# Reading a Binder Interface: Problems and Solutions on a YbjN-Domain Target

The target is a YbjN domain-containing protein from an unclassified Sphingopyxis; the sequence may be one domain of it. The binder is a minibinder of 63 residues.

Target sequence: MRKMAGYCAAGLALALASPASAELIDARSPKTIAALIESQGWQAEIDTPAGEPPFIKARRNGELFVAAFMNCTDGKNCKTLQFFFGFTDAKQVPLEKINEWNRDKRFARAYRDEEGDPVLAMDVDLDFRGLPRENVGELLNTWTGLMDSYRVFVRGE

Starting binder sequence: MEEKYKGLSEEEYQERSKKFSALMVKRRKKGKKLTKEDLEEVEKLARELGYIKMISFPKYDEQ

Modelled complex:
């Protein structure tokens, strides 16, 4: 009976391959988050105001959104992100409509801020070594899809 | 023309970008409220920086 020597080479080649290290993304490196945003074809500008946590101003199709770094120690080593944007020209959106968003949509919360502007925010916990790059990429895709949905929801565009 | 600077020189863009960010930092602080003049300046800076939609920053400083 013929031996299985032919399968050893294929199996050994796979077993000898070095495992690829999964890149984990956390909130300690604003440059890493900015690079991920830029990899989508958008612009990202990091601001690090003195005595304040960093944040990223992102531009997608001319629309501004922010990635704010939070849960920081002395403005550094941040643990979480909050994506947010809003509209300064939509103060007429009633609270009942905002409640409909929160009832029907996932991941992001809607509210009217202290100036009466409708805002959308999505918090991402990146503590404890963060998330794989693909997970953070999918969170970005989720966020920008929600931005588009919220624009239609509050403005009809 | 430099499209990423929206028709401004690099120096002009960075100056406005810093002013815009300073106002956003002020808005984030607890117990701080932008004045009417501050809100008008934010809107003006957003136009000059080429943002087609304005945003509000959350006011809570979580730390």
């Amino acid at each position: 009976m013929r031996k299985m020597a032919g399968y050893c080479a294929a199996g050994l080649a796979l077993a000898l391959a070095s495992p690829a290290s999964a890149e984990l993304i956390d909130a300690r490196s604003p440059k890493t988050i900015a690079a991920l945003i830029e990899s989508q074809g958008w612009q990202a500008e990091i601001d690090t105001p003195a005595g304040e946590p960093p944040f990223i101003k992102a531009r997608r199709n001319g629309e501004l959104f922010v990635a704010a770094f939070m849960n920081c120690t002395d403005g550094k080593n941040c643990k979480t992100l909050q994506f947010f944007f809003g509209f300064t020209d939509a103060k007429q959106v009633p609270l009942e409509k905002i409640n409909e968003w929160n009832r029907d949509k996932r991941f992001a919360r809607a509210y009217r801020d202290e100036e009466g502007d409708p805002v959308l925010a999505m918090d991402v916990d990146l503590d404890f070594r963060g998330l794989p790059r693909e997970n953070v990429g999918e969170l970005l895709n989720t966020w920008t899809g929600l931005m588009d949905s919220y624009r239609v929801f509050v403005r009809g565009e | 023309m430099e499209e990423k600077y929206k028709g401004l020189s690099e120096e002009e863009y960075q100056e406005r970008s810093k002013k815009f960010s300073a106002l956003m930092v002020k808005r984030r602080k607890k117990g701080k409220k932008l004045t009417k003049e501050d809100l008008e300046e934010v809107e003006k800076l957003a136009r000059e920086l080429g943002y087609i939609k304005m945003i509000s920053f959350p006011k809570y400083d979580e730390q």

## The site

The target offers a mixed surface. Its strands present greasy side chains (Phe55, Leu64, Val66, Phe84) beside charged ones (Glu45, Asp47, Lys57, Arg59). Loops add acidic Glu52, Asp89, Glu114 and Glu115, and a helix adds basic Arg151 and Arg155.

The starting binder meets this surface with one face of helix 1, roughly Tyr13 to Arg27, and with the long loop that follows helix 2, from Gly50 onward. Each round tries one or more edits on the working design, the best so far. Structures and effects alike come from computation, judged by how the modelled interface scores, and no experiment stands behind them.

## The loop after helix 2

Problem 1. The first round makes three edits: Tyr51Arg, Ile55Phe and Glu62Lys. The binder's Tyr51 lies on the target's Arg59 and Leu64. Ile55 sits among the target's Leu64, Val66, Phe84, Phe85 and Gly86, while Glu62 has no steady contact. How does the trio fare?

Solution 1. It ranks far worse, and the working design stays as it was. The model cannot place the edited binder with confidence, so no new contacts can be read. One likely factor is charge, since Arg51 would bring a positive side chain to the target's positive Arg59, but the three edits are not separated.

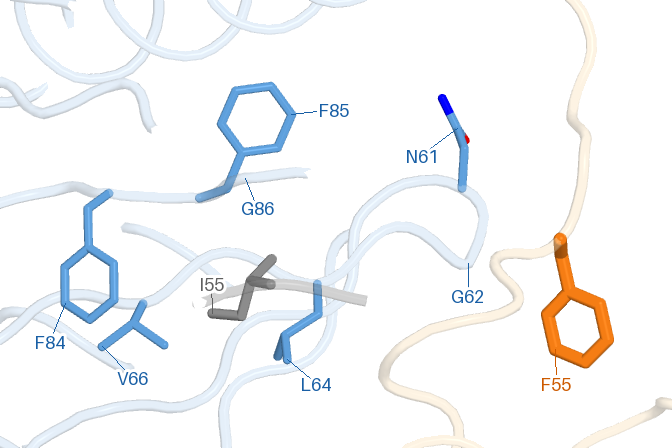
Close-up of Ile55Phe laid onto the earlier design's pose, with the old side chain gray, the new one orange, and the target's Asn61, Gly62, Leu64, Val66, Phe84, Phe85 and Gly86 blue. Each close-up shows one of several predicted models, with close polar atoms joined by dashes; the discussion ignores those that don't recur across predictions.

Problem 2. Tyr51 is edited again, now as Tyr51His, together with Lys59Asn. Tyr51 still covers the target's Arg59 and Leu64, and the binder's Lys59 forms a salt bridge with the target's Glu114. Does this pair help?

Solution 2. The pair comes out far behind in the prediction and is dropped. Again the pose is too uncertain to show what His51 or Asn59 touches. Asn59 carries no charge to pair with Glu114, which may contribute, though the round cannot say which edit costs more.

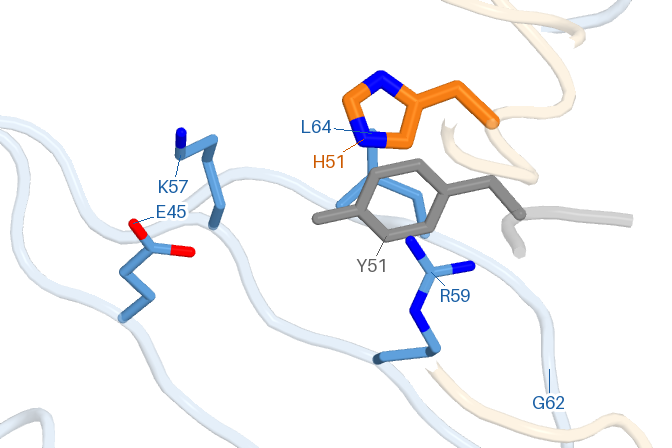
Close-up of Tyr51His, with the target's Glu45, Lys57, Arg59, Gly62 and Leu64 drawn.

Problem 3. A single edit this time: Pro58Met. The binder's Pro58 rests against the target's Phe84. Is a longer, more flexible greasy side chain a good exchange?

Solution 3. Pro58Met ranks worse, so proline stays. Methionine's contacts cannot be read from a pose this unsure. Both residues are nonpolar, so greasiness alone does not explain the drop; the loss of proline's rigidity may.

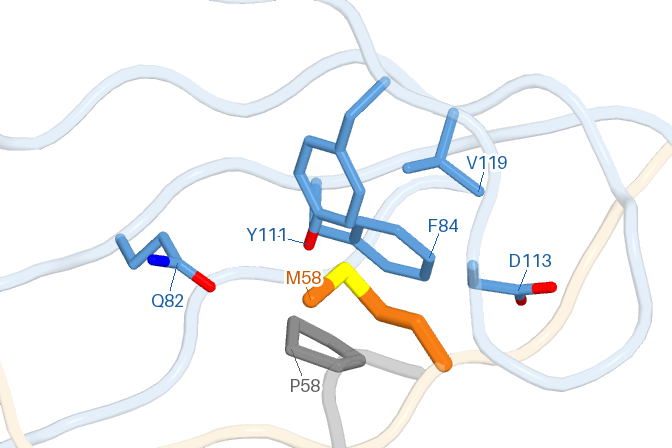
Close-up of Pro58Met, with the target's Gln82, Phe84, Tyr111, Asp113 and Val119 drawn.

## The face of helix 1

Problem 4. The edits are Tyr13Asn and Leu34Ser. On helix 1, the binder's Tyr13 hydrogen-bonds to the target's Glu45 and Arg59 and lies against Glu45. Leu34, in the loop between the helices, has no steady target contact. Can a smaller polar residue do tyrosine's job?

Solution 4. The double edit ranks far worse, and neither change is kept. No reliable pose emerges. Asparagine is polar but much smaller than tyrosine, so it probably covers less of the target; Leu34Ser may share the blame.

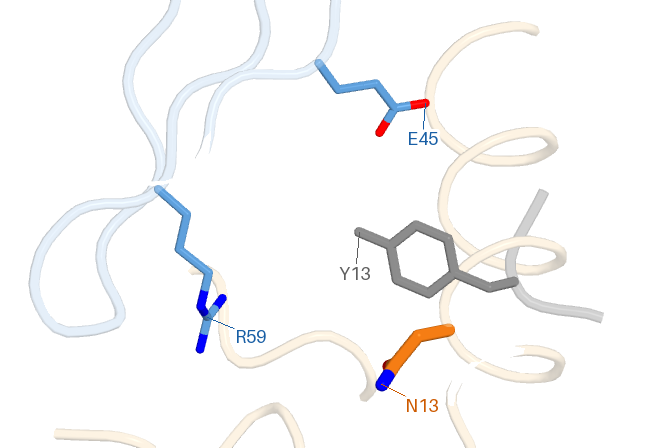
Close-up of Tyr13Asn, with the target's Glu45 and Arg59 drawn.

Problem 5. Three edits arrive together: Val25Trp, Arg27Tyr and Ile52Leu. The binder's Val25 fits against the target's Pro49, Glu52 and Phe55. Arg27 forms salt bridges with the target's Asp113 and Asp117, and Ile52 sits on Gly62, sharing a backbone-to-backbone hydrogen bond with it. Is the new set an improvement?

Solution 5. It comes out behind in the prediction, and the working design is unchanged. The new side chains have no trustworthy placement. Tryptophan is far bulkier than valine and may not fit, but the round isolates none of the three.

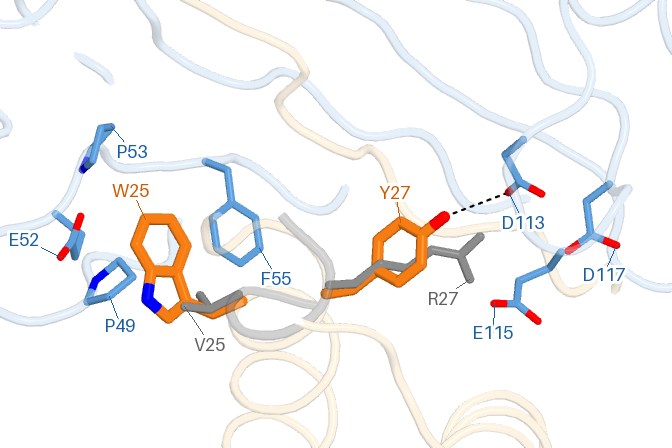
Close-up of Val25Trp and Arg27Tyr, with the target's Pro49, Glu52, Pro53, Phe55, Asp113, Glu115 and Asp117 drawn.

## The loop beside the target's basic helix

Problem 6. Only one edit is made: Lys53Asp. The binder's Lys53 touches the target's Glu63, Phe87 and Arg155 and forms a salt bridge with Glu157, but its positive charge also lies near that of Arg155. What does reversing the charge do?

Solution 6. Lys53Asp ranks better and joins the working design. Asp53 now forms salt bridges with the target's Arg151 and Arg155 and still touches Phe87, although it sits near the like charges of Glu63 and Asp89. The likely reason is that a negative side chain suits the two arginines.

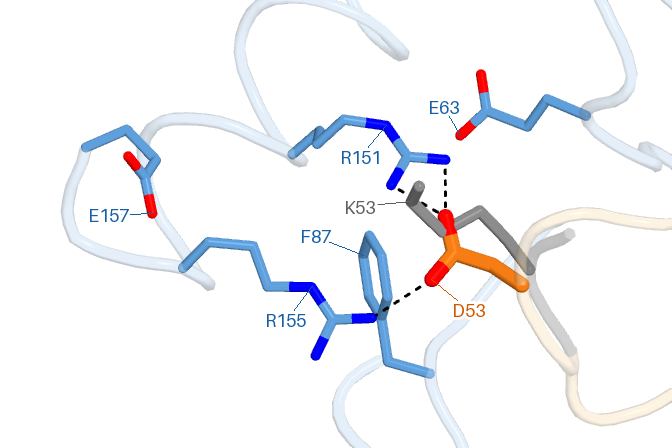
Close-up of Lys53Asp, with the target's Glu63, Phe87, Arg151, Arg155 and Glu157 drawn.

Problem 7. The edits are Arg27Tyr, Ser56Ala and Tyr60Leu. Arg27 has its salt bridges to the target's Asp113 and Asp117, Ser56 hydrogen-bonds to Asp113, and Tyr60 lies on Met70. All three binder residues have something to lose. Do they?

Solution 7. Contacts are lost, yet the trio comes out ahead in the prediction, and all three edits are carried forward. Tyr27 has no steady contact and Leu60 only grazes Met70, but Ala56 now rests on the target's Phe84 and Gly86. A small nonpolar residue plausibly suits that patch, though the gain belongs to the set.

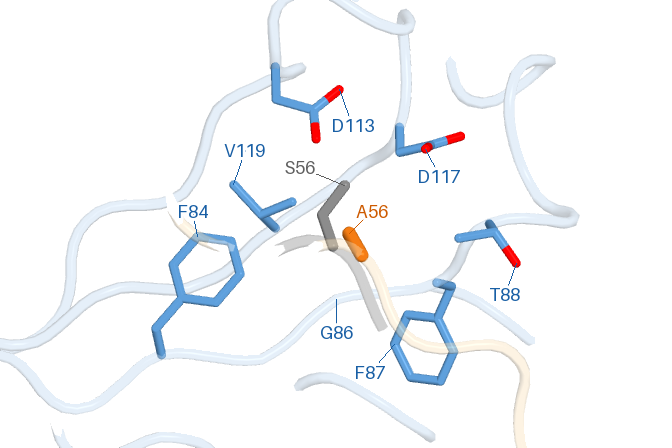
Close-up of Ser56Ala, with the target's Phe84, Gly86, Phe87, Thr88, Asp113, Asp117 and Val119 drawn.

## The turn after helix 1 and the loop's greasy contacts

Problem 8. The edit is Lys30Met. The binder's Lys30, just past helix 1, comes only marginally near the target's Glu114. Does it matter what stands here?

Solution 8. Lys30Met ranks far worse and is rejected. Met30 has no steady contact. Elsewhere, the binder's Lys6 loses its contact with the target's Arg59, Gly31 its backbone hydrogen bond to Glu114, and Ala56 its hold on Phe84. So slight a contact at position 30 does not explain so large a drop.

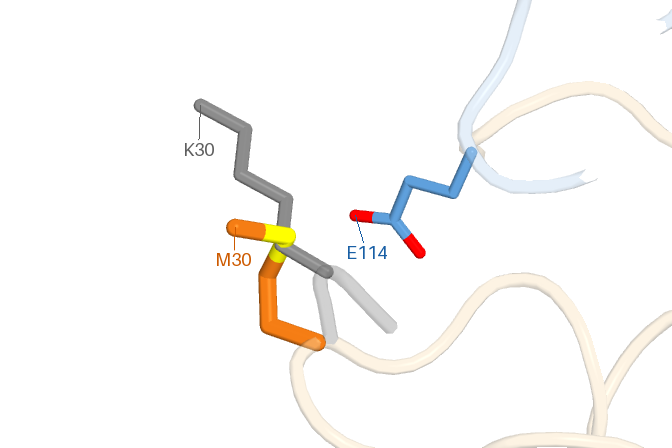
Close-up of Lys30Met, with the target's Glu114 drawn.

Problem 9. The pair is Met54Asn and Asp61Lys. The binder's Met54 lies against the target's Thr88 and Asp89; Asp61 has no steady contact. Would a polar side chain serve better at position 54?

Solution 9. The pair ranks far worse, and the working design stands. Yet Asn54 hydrogen-bonds to the target's Asp89 and, through its backbone, to Thr88, while Lys61 finds no steady partner. Away from the edits, the binder's Arg28 loses its salt bridge with Glu52 and Val25 its contact with Phe55. Those losses may outweigh the new bonds.

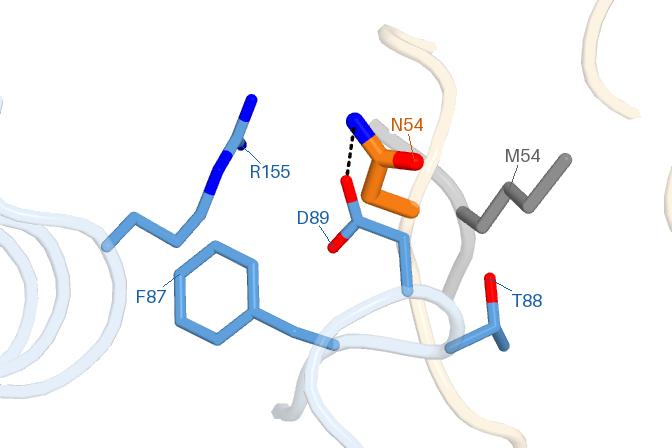
Close-up of Met54Asn, with the target's Phe87, Thr88, Asp89 and Arg155 drawn.

Problem 10. Position 30 returns with Lys30Leu. As before, the binder's Lys30 makes only a marginal approach to the target's Glu114. Does leucine behave differently from methionine?

Solution 10. It does not: Lys30Leu also comes out far behind in the prediction, and lysine remains. Leu30 has no steady contact, and Arg28's salt bridge with the target's Glu52 is among the contacts lost elsewhere. Two uncharged, greasy replacements now fail alike in the model, but the contacts at this position still do not show why.

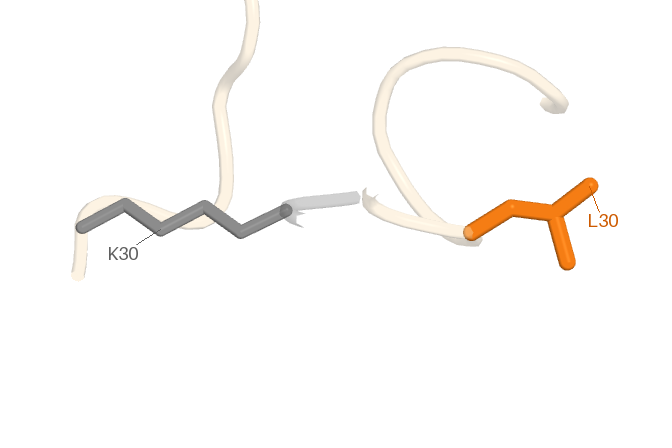
Close-up of Lys30Leu, with the old binder laid onto the new pose; no target residue is close enough to be drawn.

Problem 11. The edit is Ala56Val. The binder's Ala56 rests on the target's Phe84 and Gly86. Valine is also nonpolar, only larger. Is more greasy surface better here?

Solution 11. Ala56Val ranks worse, and alanine stays. Val56 actually touches more of the target, adding Phe87, Thr88, Asp117 and Val119, while the binder's Arg28 loses its salt bridge with Glu52. The extra bulk may disturb the fit, so wider contact is not automatically a gain.

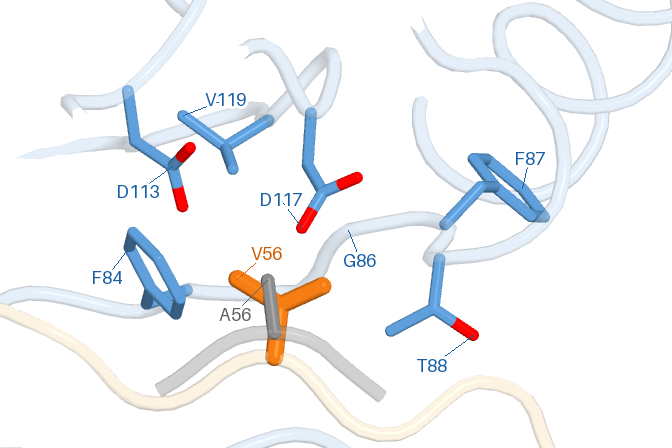
Close-up of Ala56Val, with the target's Phe84, Gly86, Phe87, Thr88, Asp113, Asp117 and Val119 drawn.

Problem 12. The edits are Met24Phe and Met54Asn. On helix 1, the binder's Met24 lies on the target's Phe55, Lys57 and Val66; Met54 still covers Thr88 and Asp89. Does an aromatic ring on the helix change the picture?

Solution 12. The pair ranks worse and is not kept. Phe24 holds on to Phe55 and Val66 but not Lys57. Asn54 now hydrogen-bonds to the backbone of the target's Leu64 and touches Phe87. Phenylalanine is stiffer than methionine and may follow the surface less closely, but the cost cannot be assigned to either edit.

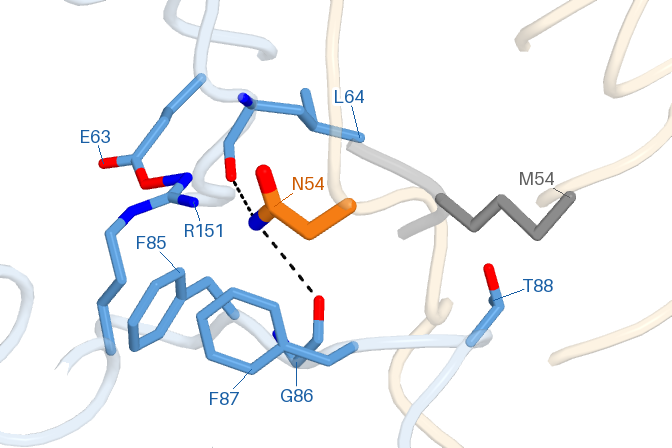
Close-up of Met54Asn, with the target's Glu63, Leu64, Phe85, Gly86, Phe87, Thr88 and Arg151 drawn.

Problem 13. The edit is Leu49Ile, at the end of helix 2. The binder's Leu49 reaches the target's Arg59 through a backbone hydrogen bond. Should a change between two such similar side chains matter?

Solution 13. The prediction says it does: Leu49Ile ranks far worse and is discarded. Ile49 keeps the same backbone bond, but Asp53 loses its salt bridge with the target's Arg151, Met24 its contact with Val66 and Ala56 its contact with Phe84. The altered side-chain shape may shift the neighbouring loop.

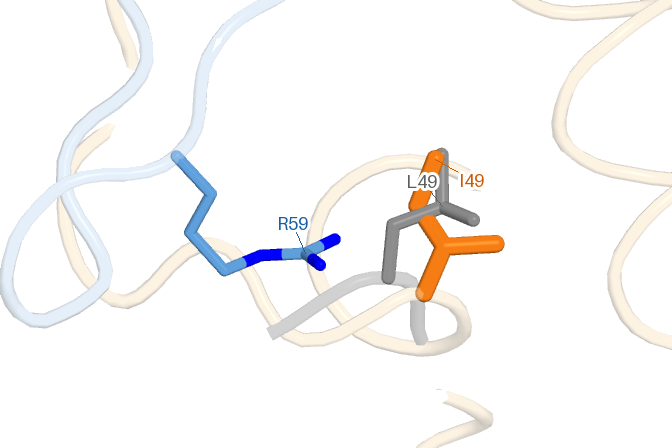
Close-up of Leu49Ile, with the target's Arg59 drawn.

Problem 14. Three edits are combined: Tyr13Ile, Ile52Ala and Ala56Trp. Tyr13 hydrogen-bonds to the target's Glu45 and Arg59, Ile52 sits on Gly62 and Glu63, and Ala56 on Phe84 and Gly86. What happens when all three change size or polarity?

Solution 14. The trio comes out far behind in the prediction, and the working design is untouched. No dependable pose is available. Isoleucine cannot make tyrosine's side-chain hydrogen bonds, a plausible part of the loss, but the round blends three effects.

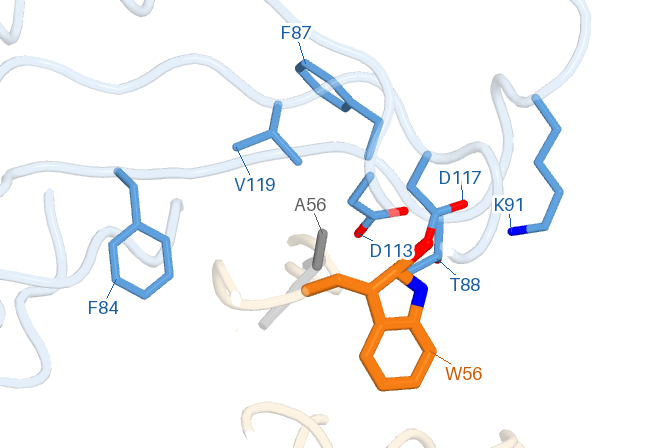
Close-up of Ala56Trp, with the target's Phe84, Phe87, Thr88, Lys91, Asp113, Asp117 and Val119 drawn.

## The two ends of the binder

Problem 15. The edits are Glu3Asp and Asp61Lys. The binder's Glu3 only brushes the target's Arg59, and Asp61 has no steady contact. Can either end be put to use?

Solution 15. The pair ranks better, and both edits enter the working design. Asp3 makes a backbone hydrogen bond to the target's Arg59; Lys61 lies on Met70 and hydrogen-bonds to Tyr111. Tyr27 and Lys33 also gain contact with Glu115, while Tyr13 loses its hydrogen bond to Glu45. Engaging both ends plausibly helps, with the credit shared.

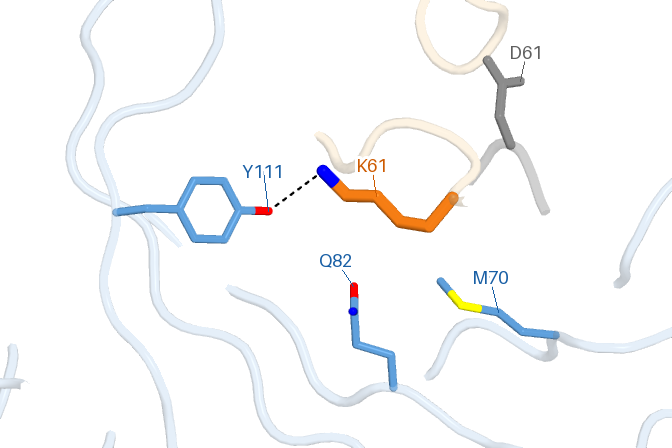
Close-up of Asp61Lys, with the target's Met70, Gln82 and Tyr111 drawn.

## Helix 1 and the loop's charged positions

Problem 16. The edit is Ser21Asp. On helix 1, the binder's Ser21 hydrogen-bonds to the target's Asp47 and Lys57 and also touches Phe55. Aspartate could pair with Lys57, but what of Asp47?

Solution 16. Ser21Asp ranks far worse, so serine stays. The model offers no confident pose. Repulsion between the new negative charge and the target's Asp47 is a likely cause.

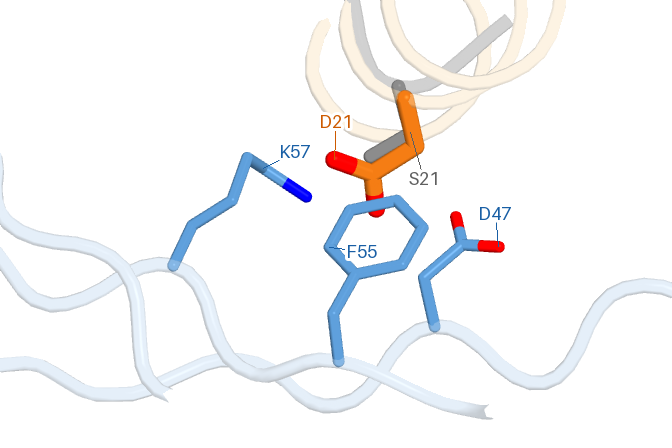
Close-up of Ser21Asp laid onto the earlier design's pose, with the target's Asp47, Phe55 and Lys57 drawn.

Problem 17. The edits are Phe20Tyr and Arg28Lys, both conservative on paper. The binder's Phe20 covers the target's Lys57 and Leu64. Arg28 forms a salt bridge with Glu52, hydrogen-bonds to the backbone of Pro53 and lies on Phe55. Are the substitutes good enough?

Solution 17. Together they come out far behind in the prediction, and both are dropped. Their contacts cannot be read with confidence. Tyrosine adds a polar group to a side chain that sits on greasy Leu64, which may hurt, but Arg28Lys is not ruled out as the cause.

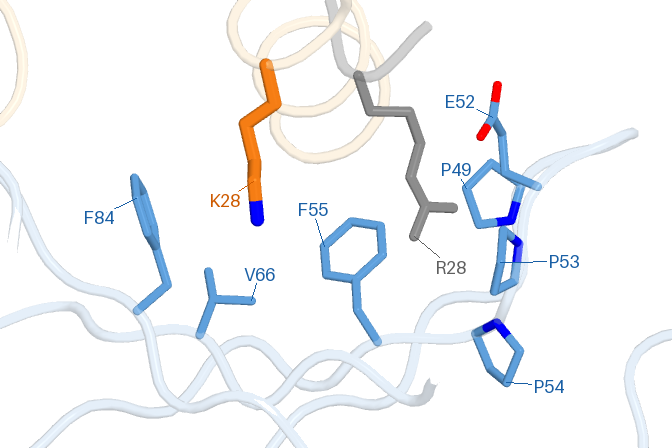
Close-up of Arg28Lys, with the target's Pro49, Glu52, Pro53, Pro54, Phe55, Val66 and Phe84 drawn.

Problem 18. The edits are Gln14Arg and Asp53Phe. The binder's Gln14 scarcely meets the target's Glu45, while Asp53 holds salt bridges with Arg151 and Arg155. Could an aromatic ring replace that charge?

Solution 18. The pair ranks far worse, and the working design keeps Gln14 and Asp53. Phe53 touches the target's Glu63, Phe87, Arg151 and Arg155, but its salt bridges are gone; Arg14 adds almost nothing. Losing the negative charge is the likelier cost, though the edits are not separated.

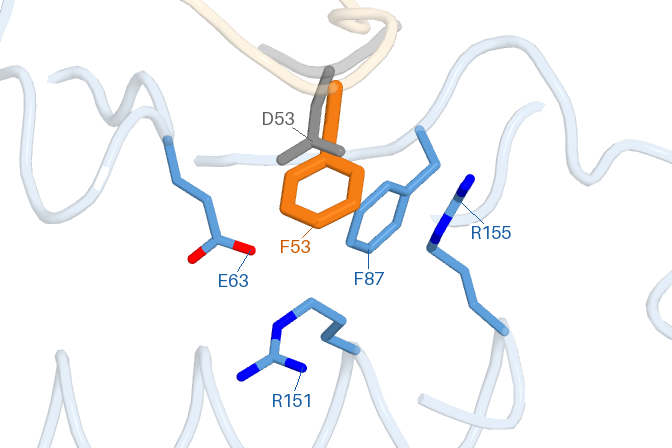
Close-up of Asp53Phe, with the target's Glu63, Phe87, Arg151 and Arg155 drawn.

Problem 19. The edit is Lys59His. The binder's Lys59 now makes only fleeting contact with the target's Glu114. Is histidine an acceptable stand-in?

Solution 19. Lys59His ranks far worse and is not adopted. His59 has no steady contact. Elsewhere, the binder's Glu2 loses its salt bridge with the target's Arg59 and Arg28 its salt bridge with Glu52, though Tyr13 regains its bond to Glu45. The slight contact at position 59 does not account for the size of the drop.

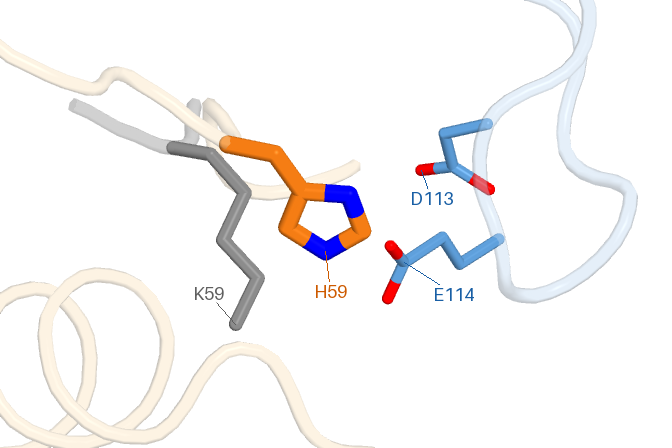
Close-up of Lys59His, with the target's Asp113 and Glu114 drawn.

## The final design

The best design is the one left by round 15. It carries Glu3Asp, Arg27Tyr, Lys53Asp, Ser56Ala, Tyr60Leu and Asp61Lys, and it ranks far better than the start in the prediction.

Final binder sequence: MEDKYKGLSEEEYQERSKKFSALMVKYRKKGKKLTKEDLEEVEKLARELGYIDMIAFPKLKEQ

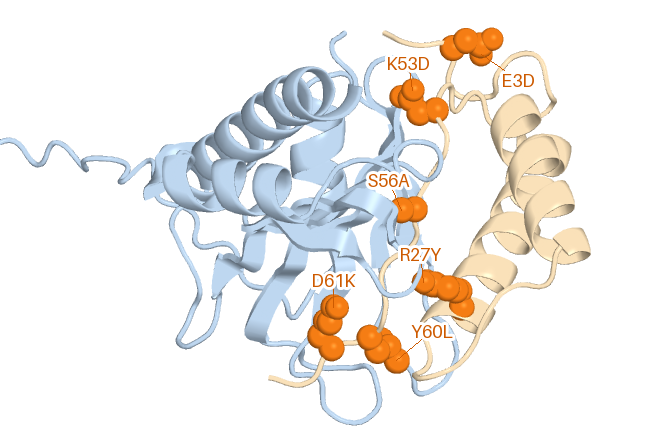
The whole final complex, with the target pale blue, the binder pale orange, and the side chains that differ from the start shown as orange spheres.

## What this target wants from a binder

The predictions favor a helix 1 whose face mixes greasy and polar side chains. Phe20, Met24 and Val25 cover the target's Phe55, Lys57 and Leu64 region, and Tyr13, Ser17 and Ser21 supply hydrogen bonds. Position 21 is best kept uncharged beside the target's Asp47, the one helix lesson here that rests on a single edit. Replacements at 13, 20, 24, 25 and 28 all fare worse, but always in company, so the case for each original residue is suggestive only.

In the loop, position 53 wants a negative side chain facing the target's Arg151 and Arg155. Lysine is weaker there, and phenylalanine appears to be as well. Position 56 wants something small and nonpolar: valine alone ranks worse despite touching more. Pro58 and Leu49 are best left alone. Tyr51, Ile52 and Met54 also look worth keeping, with the doubt that comes from combined edits. At the ends, Asp3 and Lys61 are favored as a pair.

What to avoid is a like charge placed without a compensating partner, extra bulk in a snug spot, and the assumption that a residue with little contact is free to change. Lys30 and Lys59 touch the target only lightly, yet every replacement tried at either position ranks far worse, for reasons the modelled contacts leave open.